Substitutions in a minibinder against Sgf29

The target is the C-terminal domain of the SAGA complex subunit Sgf29 from Schizosaccharomyces pombe.

Target sequence: NTVTFTPGMSVAFKLPYTRHNEGGDWIQCIIIKVTGEGAKQRFEVQDPEPDDDGNAGQIYKTTANHLIQIPAKGTPLPPISPKTNVLARYPETTTFYRAEVIRTLPDGSCKLRFEGEEEVGKETVVERHLVLEYNG

Starting binder sequence: MRIRITNRYEKDPEGDPYPVFAVYVYDENGKLVRIIYINRNILDLKFAGLSPIQKHERVKEYIEELLR

This is the structural model for those sequences.
């Protein structure tokens, strides 16, 4: 399925790796500019959080393979099967991490087990639109 | 007090990017009162072997203790 990325759309954006092997995190951003067509499309995405001075957040230039659409709240979305590996926004952050779906709750939210939790068996509830299917 | 952590890059004096946690601190009314930057390279030296989520939790604990 092809996603058409447009300005104003919320996305999870994959931060590039640094030379110290830091990076690869998926952070929430907003698309602010699209240039080019087809496979040559380029995007500018902006961290919506302001800096210390209250100035607009950092802008990154990227390509479609480093973006995953974050559906708007309230978008009808199919449930995700148990044991599916996903990216989900971790509570109190704007960062998406790998998690395994345990089940969909009656209100449509997902009960997940995040990868790397210190507490064994910890389950976290995340709203469905913040749970992204990810192939890699 | 409520906090929100985002991952981003800052630049050192030579223009090279380095990763940080930017910790946004909000009061009970939702007003942003402070942004705290934590250098993740230094954090990695201190907390070697922790997953990204474990590092978030350590940072949260540190900030909560600092702001008490």

All structures and binding effects described here are computed predictions, not measurements.

The first mutant combines T6V, R8V and Y37R, and computed binding goes down. In the starting binder, T6 on strand 1 hydrogen bonds to target T94, Y37 on strand 3 hydrogen bonds to target D52, and R8 only grazes the surface. The mutant cannot be placed reliably on the target, so its contacts offer no explanation.

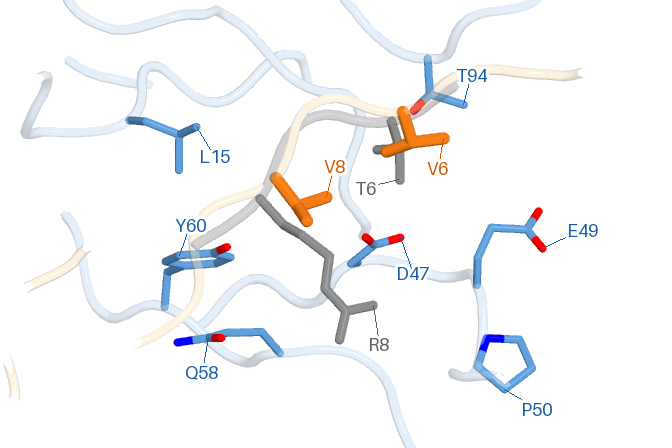
R8V and T6V near target D47, E49 and T94, with old side chains gray, new ones orange and target residues blue. Each close-up shows one of several predicted models, with close polar atoms joined by dashes; a bond that most other predictions lack is treated as absent in the text.

Y24V, on strand 2, is predicted to stabilize the complex. The tyrosine lies against target E49 and P50 and hydrogen bonds to the P50 backbone, while valine simply rests on P50. Binder R4 and T6 gain contact with target E49, so the smaller side chain may let strand 1 settle closer. This becomes the best design so far.

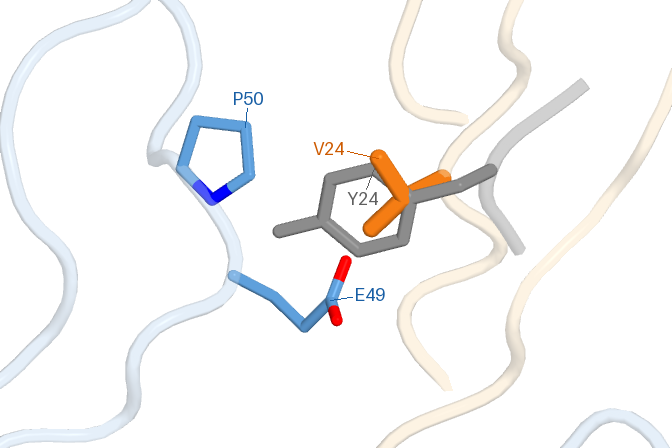
Y24V beside target E49 and P50.

With T6D and N41D, computed binding falls. Binder D6 keeps the hydrogen bond to target T94 but trades the one to D47 for a close approach of two negative charges. That repulsion plausibly outweighs the new hydrogen bond from D41, on helix 1, to target H20, although the substitutions are not separated.

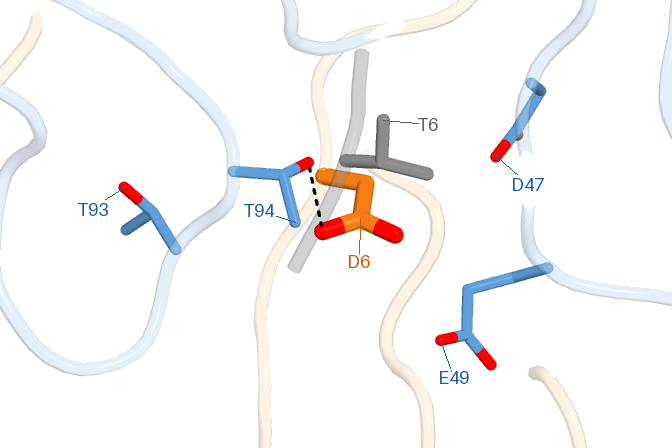
T6D among target D47, E49, T93 and T94.

I5R is predicted to destabilize the complex. Binder I5 pairs its backbone with target E92 and T94, and the arginine mutant has no dependable bound arrangement. Isoleucine favors strand geometry, which may matter for this pairing.

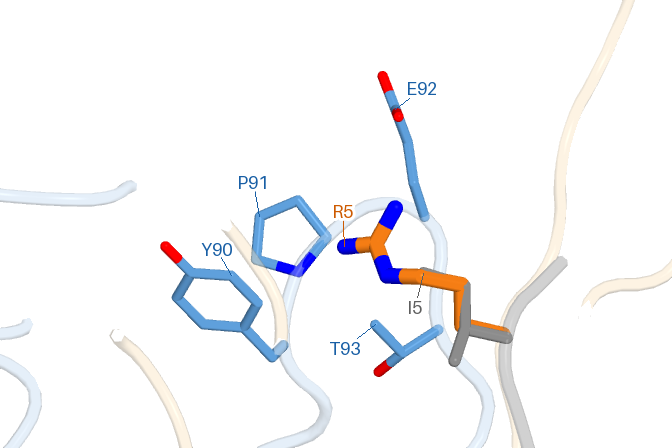
I5R near target Y90, P91, E92 and T93.

Together, V24F, R40L and K60R lower computed binding. Leucine at binder position 40, on helix 1, gives up a salt bridge to target D25. On helix 2, R60 replaces the lysine's salt bridge to target E92 with a hydrogen bond to its backbone. Binder F24 reaches target E49 as R4 loses its packing there, again suggesting that a ring crowds strand 1. Any of these could contribute.

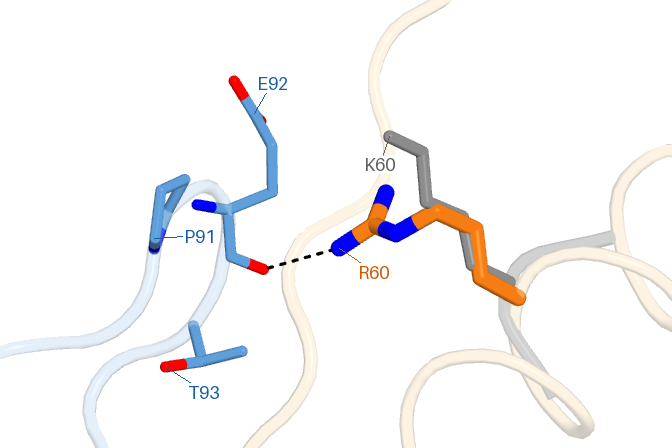
K60R beside target P91, E92 and T93.

E57M leaves computed binding about the same. The glutamate on helix 2 hydrogen bonds to target Y90, which methionine only brushes. Either that bond is worth little, or new contacts with target E22 elsewhere compensate. The substitution is not kept.

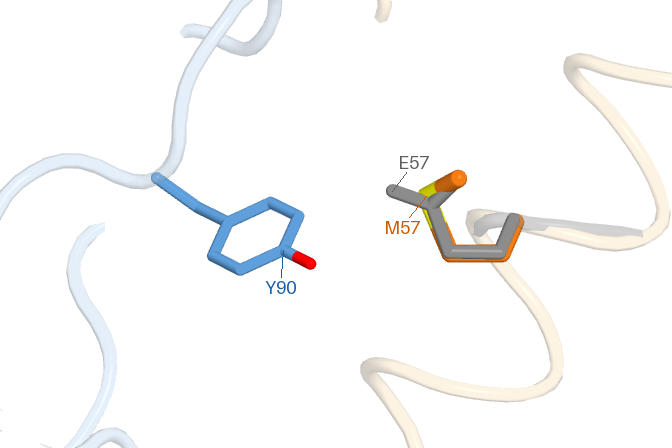
E57M next to target Y90.

Computed binding goes up with R4M, on strand 1. The arginine forms a salt bridge with target E49 but also sits near the positive charge of target R89. Methionine keeps the packing against target E49, T93 and T94 and adds E92. A long neutral side chain seems to suit this patch of mixed charge, and R4M joins Y24V in the best design so far.

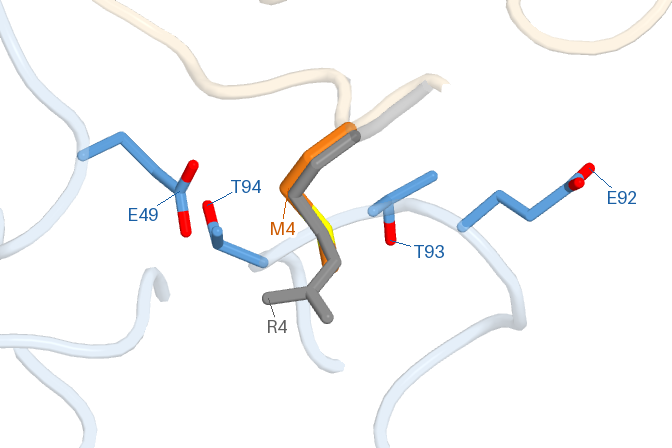
R4M among target E49, E92, T93 and T94.

The mutant carrying T6N, I35H and I53V is predicted to destabilize the complex greatly. The binder shifts, its N6 lacks threonine's contacts with target D47 and E49, and its M4 leaves target E49, E92 and T94. Binder H35 adds hydrogen bonds to the target backbone, and V53 still meets target Y90, Y97 and F114. The damage appears to center on strand 1, but which substitution causes it is unresolved.

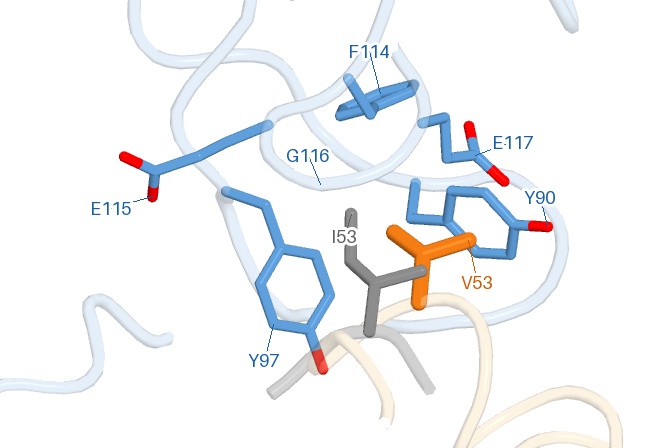
I53V against target Y90, Y97, F114 and E117.

K60R alone makes essentially no difference to computed binding and is not retained. The salt bridge to target E92 disappears, while another forms between binder D16 and target R19. This hints that the earlier triple mutant suffered more from V24F or R40L.

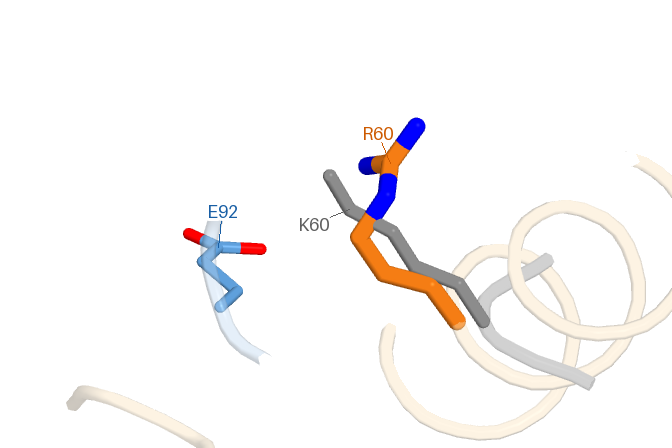
K60R near target E92.

When I5E, Y37S and Q54Y are combined, computed binding drops sharply. The original residues contact three target sites: I5 at E92 to T94, Y37 at D52, and Q54 at E118. Glutamate near target E92 could be repelled, and serine offers less surface than tyrosine, but without a trustworthy model of this complex both ideas are conjecture.

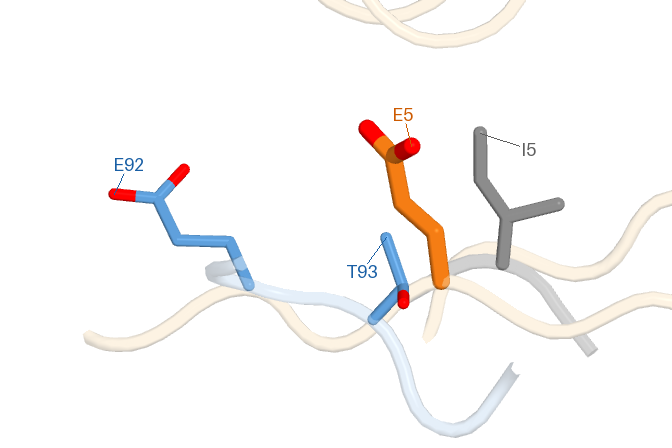
I5E beside target E92 and T93.

Y26R, on strand 2, is predicted to destabilize the complex slightly. Arginine turns a hydrogen bond to target E49 into a salt bridge but loses the ring's contact with target P50. Binder V24 also leaves P50, and M4 leaves E49, so the charge pair apparently does not repay the lost packing.

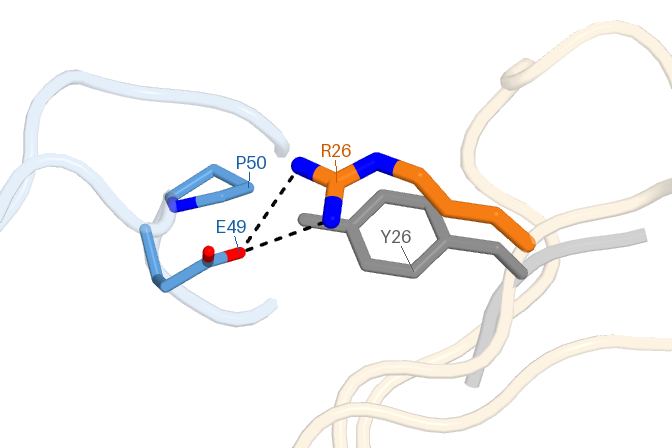
Y26R with target E49 and P50.

T6V, K46V and S51T together raise computed binding. Binder V6 gives up hydrogen bonds to target D47 and T94 but stays against E49, while neighboring N7 gains contacts with target D25 and T95. Position 46 on helix 1 has no lasting target contact either way, and T51, in a loop, keeps serine's hydrogen bond to the backbone of target G116. All three enter the best design so far, with their separate shares unknown.

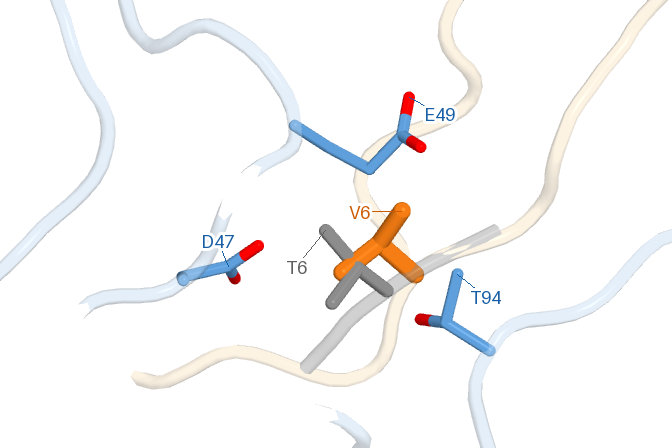
T6V among target D47, E49 and T94.

For I5L, V24P and L32V, the prediction is a large destabilization of the complex. The local contacts do not explain it: binder L5 retains the backbone pairing, and P24 and V32 still touch target P50. Proline lacks a backbone NH and could distort strand 2, and leucine favors strands less than isoleucine does. Either might account for binder N7 losing target T95 and R8 losing its hydrogen bond to target P50.

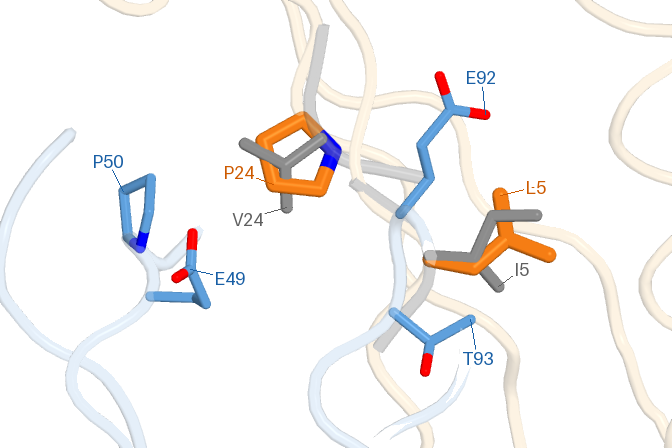
I5L and V24P with target E49, P50, E92 and T93.

The reversion V6T takes computed binding down slightly. Threonine recovers its hydrogen bonds to target D47 and T94, but binder N7 loses its gains at target D25 and T95. This isolates a small advantage for valine, perhaps through the positioning of N7, and V6 stays.

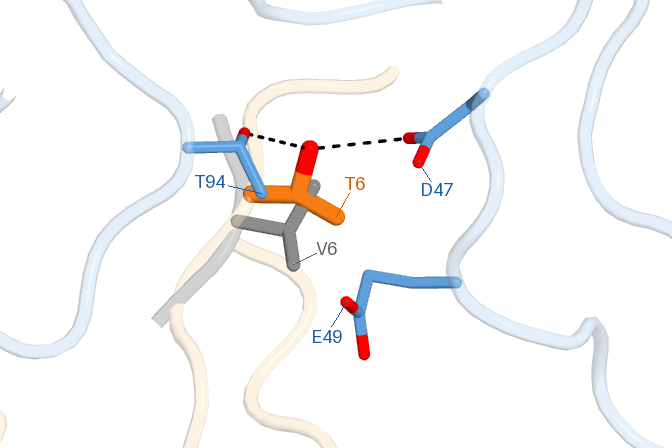
V6T beside target D47, E49 and T94.

K55Y, on helix 2, is predicted to destabilize the complex. Lysine makes a salt bridge to target E22 despite lying near target R19, whereas tyrosine leans on target H20. The salt bridge seems to be worth more than the ring contact and the relief from like charge.

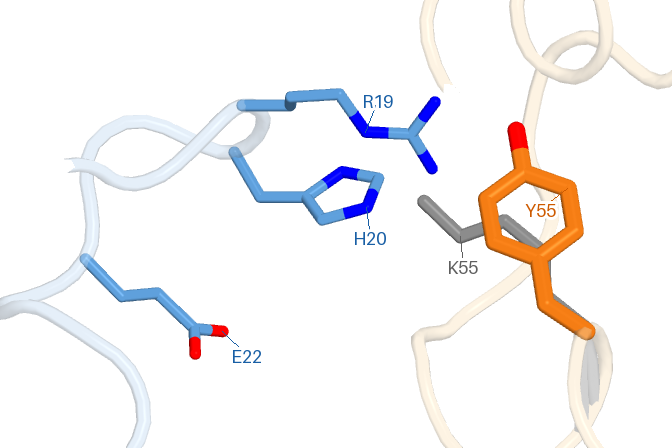
K55Y near target R19, H20 and E22.

With I35V and E57K, computed binding goes up, and both are kept. On strand 3, V35 touches target D52 as well as D51, although binder Y37 loses its hydrogen bond to D52. Binder K57 gives up the bond to target Y90 and approaches the like charge of target K122. These contacts do not readily explain the gain. A more positive binder may suit this largely acidic site, but neither substitution is tested alone.

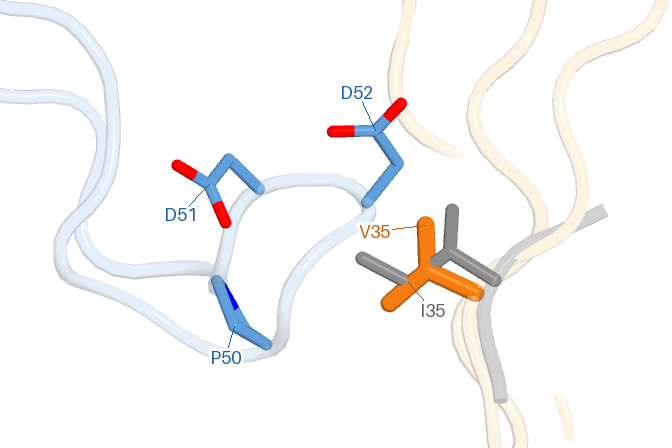
I35V beside target P50, D51 and D52.

The best design overall carries R4M, T6V, Y24V, I35V, K46V, S51T and E57K. Its computed binding is far better than that of the starting binder, and its interface is modelled with moderate confidence.

Final binder sequence: MRIMIVNRYEKDPEGDPYPVFAVVVYDENGKLVRVIYINRNILDLVFAGLTPIQKHKRVKEYIEELLR

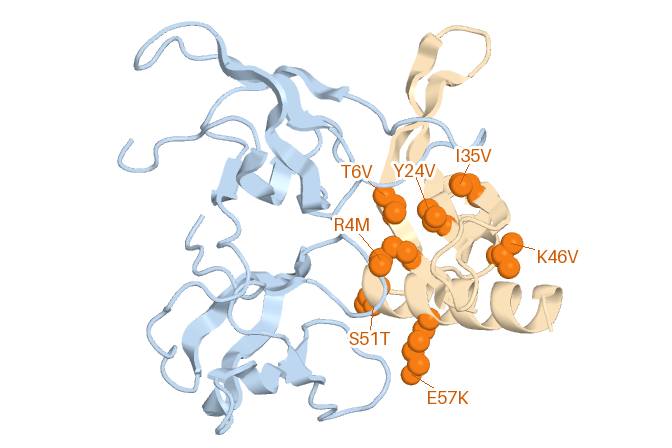
The final complex, with the target pale blue, the binder pale orange and side chains that differ from the start as orange spheres.

The predictions favor a binder whose first strand pairs with the backbone of target E92 and T94. Along that strand they prefer neutral methionine to arginine at position 4, isoleucine at 5 and, narrowly, valine over threonine at 6, with N7 hydrogen bonding to target T95 and Y97. Against the target loop from E49 to D52, they favor a compact valine at binder position 24 and, slightly, tyrosine over arginine at 26. Binder V35 and K57 are supported only as a pair.

On helix 2, the modelled interface sets binder P52, I53 and H56 against the target's aromatic group of Y90, Y97 and F114. Around it, binder R40, K55, R58 and K60 pair with target D25, E22, E118 and E92, respectively. The evidence for keeping a positive charge is clearest at 55, while position 60 accepts lysine or arginine.

The predictions argue against arginine at binder position 5 and an aromatic ring at 24. From combined mutants only, they also caution against acidic residues at 5 or 6 and proline at 24. An added hydrogen bond or salt bridge does not reliably raise computed binding here when neighboring residues lose their contacts in exchange.